# An antibody Fv against a bacterial IS200-like transposase domain

The target was a bacterial transposase IS200-like domain-containing protein: MPGPLHFSRRNLPHFRLDGASYFITWRLHPTQKELSETERDGVVAILRRFEGHRYRLHGYVVMNDHVHVMVEAVEPWRLHQILHSWKSFSAYTLQRRYGRLGSVWQDESFDRVIRDEAEYAEKRTYILNNPAKRWPNMAGYPWVWAVGE

The binder began as this Fv, numbered sequentially along each chain: VH: DVQLQESGPSLVKPSQTLSLTCSVTGDSVADGLNSWIRKFPGNRLEYMGYVMDEDQTGYNPSLKSRISITRDTSKNQYYLDLNSVTTEDTATYYCANGPLHYWGQGTLVTVSA VL: DIVLTQSPATLSVTPGNSVSLSCRASQSIGTSLHWYQQKSHESPRLLIKFASTLESGIPSRFSGSGSGTDFTLSINSVETEDFGMYFCQQTKKSNYTFGGGTKLEIK

Computed backbone of the complex, before any changes:
Amino acid sequence: MPGPLHFSRRNLPHFRLDGASYFITWRLHPTQKELSETERDGVVAILRRFEGHRYRLHGYVVMNDHVHVMVEAVEPWRLHQILHSWKSFSAYTLQRRYGRLGSVWQDESFDRVIRDEAEYAEKRTYILNNPAKRWPNMAGYPWVWAVGE
Amino acid sequence: DVQLQESGPSLVKPSQTLSLTCSVTGDSVADGLNSWIRKFPGNRLEYMGYVMDEDQTGYNPSLKSRISITRDTSKNQYYLDLNSVTTEDTATYYCANGPLHYWGQGTLVTVSA
Amino acid sequence: DIVLTQSPATLSVTPGNSVSLSCRASQSIGTSLHWYQQKSHESPRLLIKFASTLESGIPSRFSGSGSGTDFTLSINSVETEDFGMYFCQQTKKSNYTFGGGTKLEIK
Repeated sequence: MPGPLHFSRRNLPHFRLDGASYFITWRLHPTQKELSETERDGVVAILRRFEGHRYRLHGYVVMNDHVHVMVEAVEPWRLHQILHSWKSFSAYTLQRRYGRLGSVWQDESFDRVIRDEAEYAEKRTYILNNPAKRWPNMAGYPWVWAVGE
Repeated sequence: DVQLQESGPSLVKPSQTLSLTCSVTGDSVADGLNSWIRKFPGNRLEYMGYVMDEDQTGYNPSLKSRISITRDTSKNQYYLDLNSVTTEDTATYYCANGPLHYWGQGTLVTVSA
Repeated sequence: DIVLTQSPATLSVTPGNSVSLSCRASQSIGTSLHWYQQKSHESPRLLIKFASTLESGIPSRFSGSGSGTDFTLSINSVETEDFGMYFCQQTKKSNYTFGGGTKLEIK
């Protein structure tokens, strides 16, 4: 596929080629209740906290029981530092502000490098469509976003 | 709001060590990319280096043998030590939080015999 | 190191006219290029981040464009408060580097 990614005519096409992005997934611990709407607001705020300073977000979705993020780290910050910060601070916030007990997130997270434009478009579409796949009749899901949307 | 404030001597003799302190409020040095930047006469800016999580450092190669950047998270401060200064180290020194956003007001350090 | 070359070194302009300042990188840096203004006796002030994103509180007469190696800062209808130094900075690699600056001065 030539040139920049084709999410829509509003998308940010060819800067993708010069930067490494990662697709990341982590999940609630099995002992935890699903995230409430106010808790999802909190997680989104935490994902955005250091955008432009430590990382650039390309997209995210905060589902009822898991999170997907597309992200590019800003050197010298490394991906594992960014992910650790997100999980630790959100767990603390969910425990202290929202009363959760015990381990909030599973220890294991999935991450992979996005290697080319086709994979970038695929993961972007996956993130944007995740709510509709889970809840086919839902109109408007607030806790999803990607560049160009 | 995050604020950074440089402090230290304004005059240093050649061959001595230049030591500066950055005091940070509104954010934590433990979480920061705690940076030093200097501006020479003639308006050239030079990124000097940083200290971050786990006391990880990175230094400008031109300064690597002379520079040390350290932090004290209990005081929410970080420090610059530049050894063996010469008149060419005369500059305004800034502390800065990360690559983009919060700069201190800067402190002029003159190196003169 | 990634070298940033700014041109021109000095740009004389009558207030009300528009100008463009150039920054060229020695290798591709994507959009990891930022623009600062520094007036006499002040700290650098971020104007544009990531090549084209206007920082909050910066007047809309400032804009940025470019990617890869060639970048432009544009100022529509220069005002007297805009005179001073302008620097580009790259954050693609952690030994961050600055351009040599463009002095914007009254004609």

All structures were computed, and every statement about binding is a prediction from the modeled interface, not a measurement.

The Fv sat mainly over target loops. VH Leu33, Tyr50 and Met52 gathered around the target's Pro76, while VL Ser94 and Tyr96 hydrogen-bonded to its Glu75. Nearby, VH Asp31, VH His101 and VL Phe50 met the target stretch from Gly52 to Arg56.

## The surface around target Gly52 and His53

Round 1 changed VH aspartate 53 to valine, VL serine 28 to asparagine and VL phenylalanine 50 to glutamine. Under these replacements, predicted binding was far worse, and the starting design remained the current lead. VL Phe50 had rested against target Gly52 and Arg56, VL Ser28 had hydrogen-bonded to Asp18, and VH Asp53 had grazed Trp77. The variant could not be placed reliably, leaving its contacts unknown.

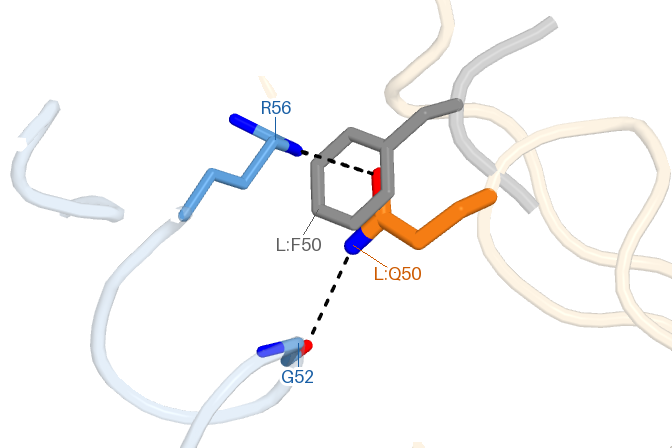
VL phenylalanine 50 to glutamine beside target Gly52 and Arg56, with the old side chain gray, the new one orange and target residues blue. In every panel, a dashed line is a polar contact in that particular model; a bond that most other predictions lack is treated as absent in the text.

Carrying VH leucine 33 to methionine and VL phenylalanine 50 to asparagine, the round 2 binder was predicted to be severely impaired. Its position was again uncertain. Losing the aromatic ring may have mattered, but so may reshaping VH Leu33, which had touched target Pro76 and Trp77.

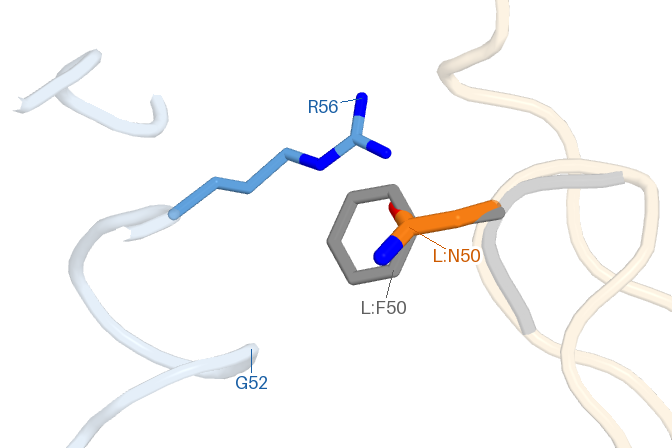
VL phenylalanine 50 to asparagine, overlaid on the earlier pose near target Gly52 and Arg56.

Round 3 changed VH aspartate 53 to glutamate and VH histidine 101 to tyrosine; the prediction was greatly improved binding, making this the current lead. The histidine had touched target His53, whereas the larger tyrosine also covered Gly52 and hydrogen-bonded to its backbone. The glutamate only brushed Arg54 and Gln81. VH Gly98 and Pro99 also engaged His53, and VH Asp31 gained a salt bridge to Arg54. Tyrosine seemed the likelier contributor, though it was not tested alone.

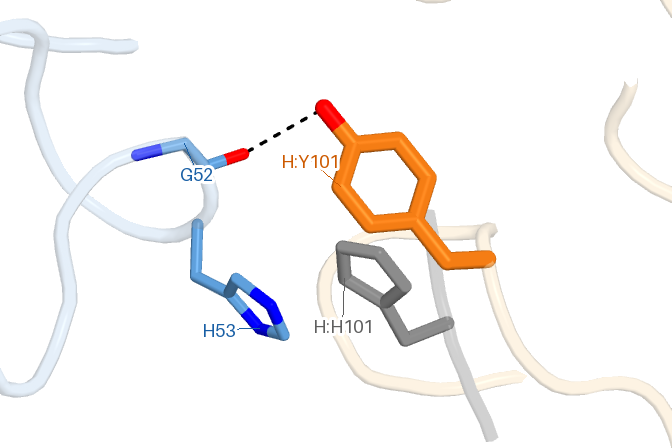
VH histidine 101 to tyrosine beside target Gly52 and His53.

## The target's Glu75–Trp77 loop and nearby arginines

Round 4 combined VH proline 99 to asparagine, VL threonine 91 to asparagine and VL serine 94 to valine. The computed outcome was positive for binding, and all were carried forward. VH Asn99 kept proline's contact with target His53 and added a hydrogen bond to its backbone, although VH Gly98 and Tyr101 lost their hydrogen bonds. VL Val94 preserved serine's contacts with Glu75 and Pro76, perhaps offering a better nonpolar fit. VL position 91 still only skimmed Val74 and Glu75.

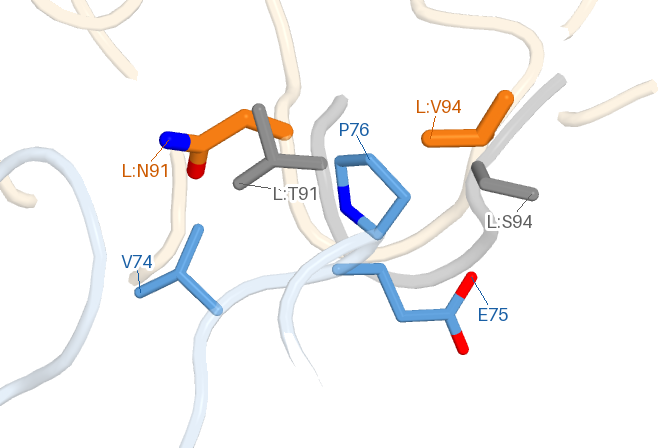
VL serine 94 to valine and VL threonine 91 to asparagine near target Val74, Glu75 and Pro76.

In round 5, the model suggested that VH aspartate 31 to glutamate, VL threonine 31 to aspartate and VL valine 94 to isoleucine left affinity lower than the current lead's. VH Asp31 had by then paired with target Arg49 and Arg54 and touched Phe50. Of those side-chain contacts, the longer glutamate kept only Arg49. VL Ile94 stopped nestling against Glu75. VL Asp31 turned a hydrogen bond with Arg56 into a salt bridge, evidently too little to compensate.

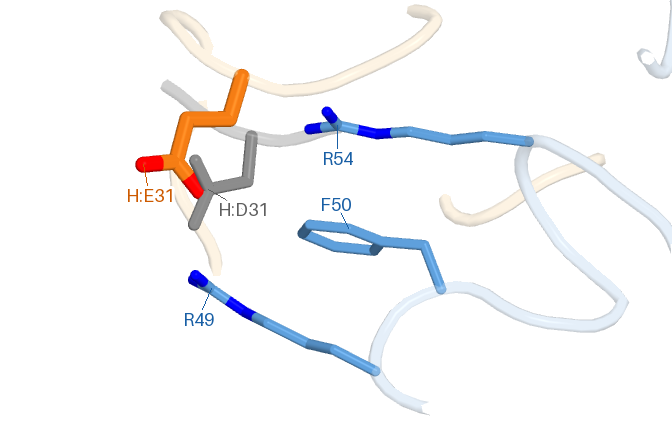
VH aspartate 31 to glutamate near target Arg49, Phe50 and Arg54.

Introduced in round 6, VH leucine 33 to proline and VL tyrosine 96 to isoleucine gave a badly compromised predicted affinity. No dependable binding geometry emerged. Proline could have distorted the loop that met target Pro76, and isoleucine lacked the hydroxyl for bonding to Glu75's backbone.

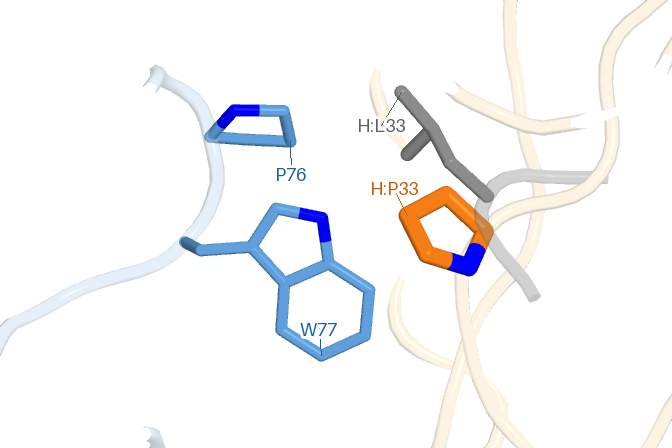
VH leucine 33 to proline, overlaid on the earlier pose near target Pro76 and Trp77.

Under round 7's replacements, VH glycine 98 to histidine and VL tyrosine 96 to serine, modeled binding was far worse. With no trustworthy placement, explanations were tentative. Histidine may have crowded the spot where glycine skimmed target His53, and serine's hydroxyl probably fell short of Glu75.

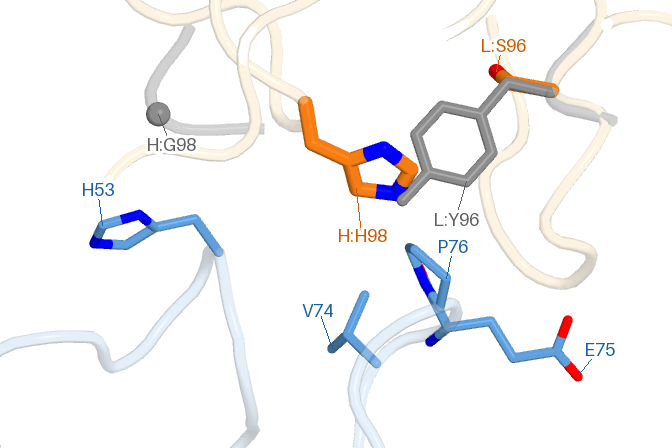
VH glycine 98 to histidine and VL tyrosine 96 to serine, overlaid on the earlier pose near target His53 and Val74 to Pro76.

## The VH loops and their VL neighbors

Carrying VH glycine 32 to glutamate and VL glutamate 55 to methionine, the round 8 binder was predicted to improve and became the current lead. Where glycine had grazed target Trp77, glutamate supplied a hydrogen bond to His53. VL Phe50 also reached Val74, while VH Asp31 gave up its Arg54 salt bridge. Neither residue at VL position 55 touched the target consistently, so contacts could not explain any part it played.

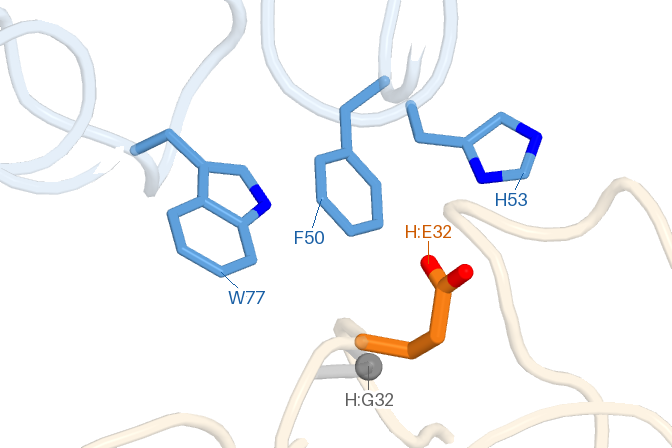
VH glycine 32 to glutamate near target Phe50, His53 and Trp77.

Round 9 changed VH glutamate 53 to glycine and VH asparagine 99 to glycine; the prediction was greatly weakened binding relative to the current lead. VH Glu53 had come to lie against target Trp77 and hydrogen-bond to Gln81, and glycine did neither. VH Gly99 bonded to His53 through its own backbone but lost asparagine's close fit. VH Glu32 switched from His53 to Arg54, and VH Asp31 released Arg49 and Phe50, suggesting a wider rearrangement.

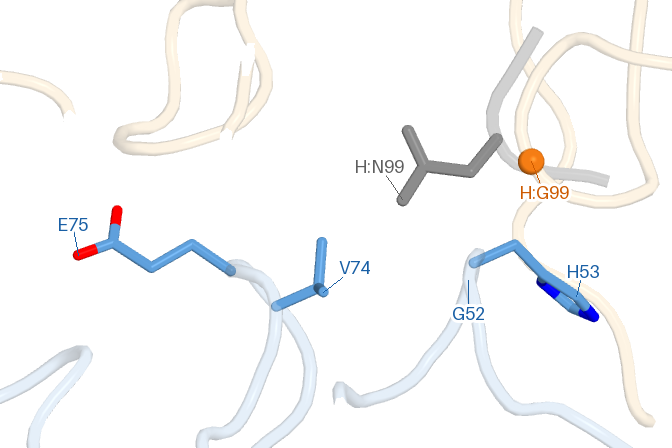
VH asparagine 99 to glycine near target Gly52, His53, Val74 and Glu75.

For round 10, VH aspartate 31 to glycine with VL valine 94 to threonine, the computed outcome was negative for binding. Threonine kept valine's contacts and added a hydrogen bond to target Glu75. Glycine retained the backbone bond to Arg54 but lost Arg49 and Phe50, a cost that plausibly outweighed the gain.

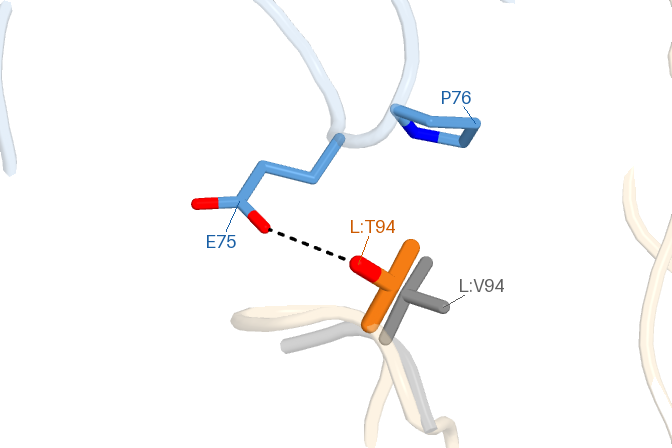
VL valine 94 to threonine beside target Glu75 and Pro76.

## The residues around target Pro76 and Val74

In round 11, the model suggested that VH leucine 33 to isoleucine and VL tyrosine 96 to phenylalanine left affinity far lower. Isoleucine still met target Pro76. Phenylalanine lay against Glu75 but, lacking a hydroxyl, could not bond to its backbone. That bond may have held the Fv in register, since VH Asp31 also lost Arg49 and Phe50, and VH Tyr101 left Gly52.

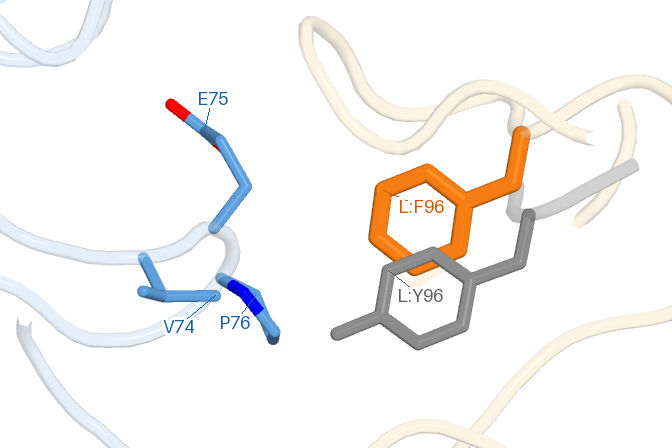
VL tyrosine 96 to phenylalanine near target Val74, Glu75 and Pro76.

Introduced in round 12, VH aspartate 31 to isoleucine and VH tyrosine 50 to phenylalanine sharply compromised predicted affinity. Isoleucine kept contact with target Phe50 and Arg54 but offered no charge for Arg49. The new VH ring still touched Pro76. Hydrogen bonds from VH Glu32 and Glu53 also disappeared, so the damage extended beyond the replaced residues.

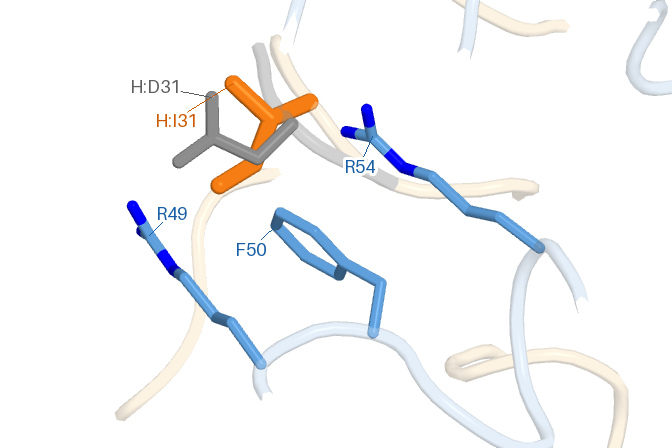
VH aspartate 31 to isoleucine near target Arg49, Phe50 and Arg54.

Under VH methionine 52 to asparagine and VL valine 94 to serine, round 13's expected binding was far worse. The model found no convincing arrangement. Serine had been accommodated in the starting design, so suspicion fell more on losing methionine's nonpolar contact with target Pro76 and Trp77.

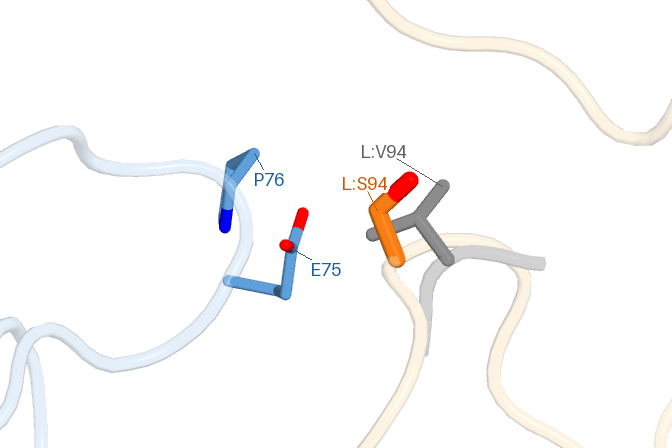
VL valine 94 to serine beside target Glu75 and Pro76.

Carrying VH glycine 98 to threonine, VH tyrosine 101 to arginine and VL phenylalanine 50 to serine, the round 14 binder was predicted to be much weaker than the current lead. Threonine pressed closer to target His53, but arginine made no lasting contact, and serine only grazed Gly52, abandoning Arg56 and Val74. VH Asp31 again lost Arg49. New contacts elsewhere apparently could not replace the aromatic cover.

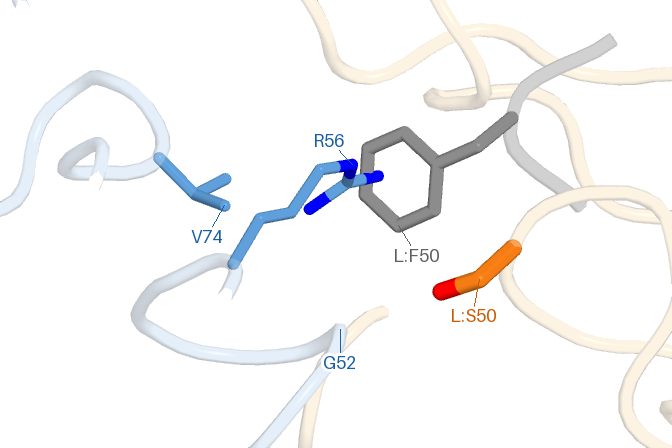
VL phenylalanine 50 to serine near target Gly52, Arg56 and Val74.

## What the target wants

The round 8 design, which included the replacements from rounds 3 and 4, was best overall, with a confidently modeled interface and far better predicted binding than the start: VH: DVQLQESGPSLVKPSQTLSLTCSVTGDSVADELNSWIRKFPGNRLEYMGYVMEEDQTGYNPSLKSRISITRDTSKNQYYLDLNSVTTEDTATYYCANGNLYYWGQGTLVTVSA VL: DIVLTQSPATLSVTPGNSVSLSCRASQSIGTSLHWYQQKSHESPRLLIKFASTLMSGIPSRFSGSGSGTDFTLSINSVETEDFGMYFCQQNKKVNYTFGGGTKLEIK

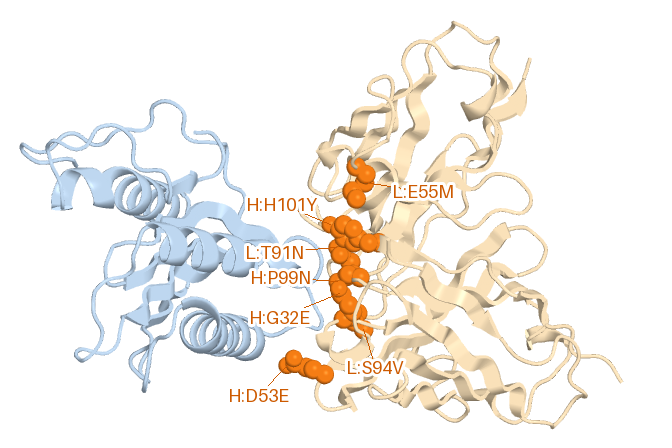
The final complex, with the target pale blue, the binder pale orange and side chains differing from the start as orange spheres.

Because replacements always came in groups, preferences at single positions remain inferences. The predictions favor aromatic cover over target Gly52 and His53, from VL Phe50 and VH Tyr101, with VH Glu32 and Asn99 hydrogen-bonding to His53. They favor aspartate at VH 31 facing target Arg49, and glutamate at VH 53 reaching Trp77 and Gln81. Around target Pro76 they favor the largely nonpolar surface of VH Leu33, Tyr50 and Met52 and VL Val94, with VL Tyr96 bonding to Glu75's backbone.

They argue against trading the rings or VH Met52 for polar side chains, removing VL Tyr96's hydroxyl, enlarging VH Gly98, or lengthening or neutralizing VH Asp31. An added hydrogen bond or salt bridge is not expected to be enough when these contacts are lost.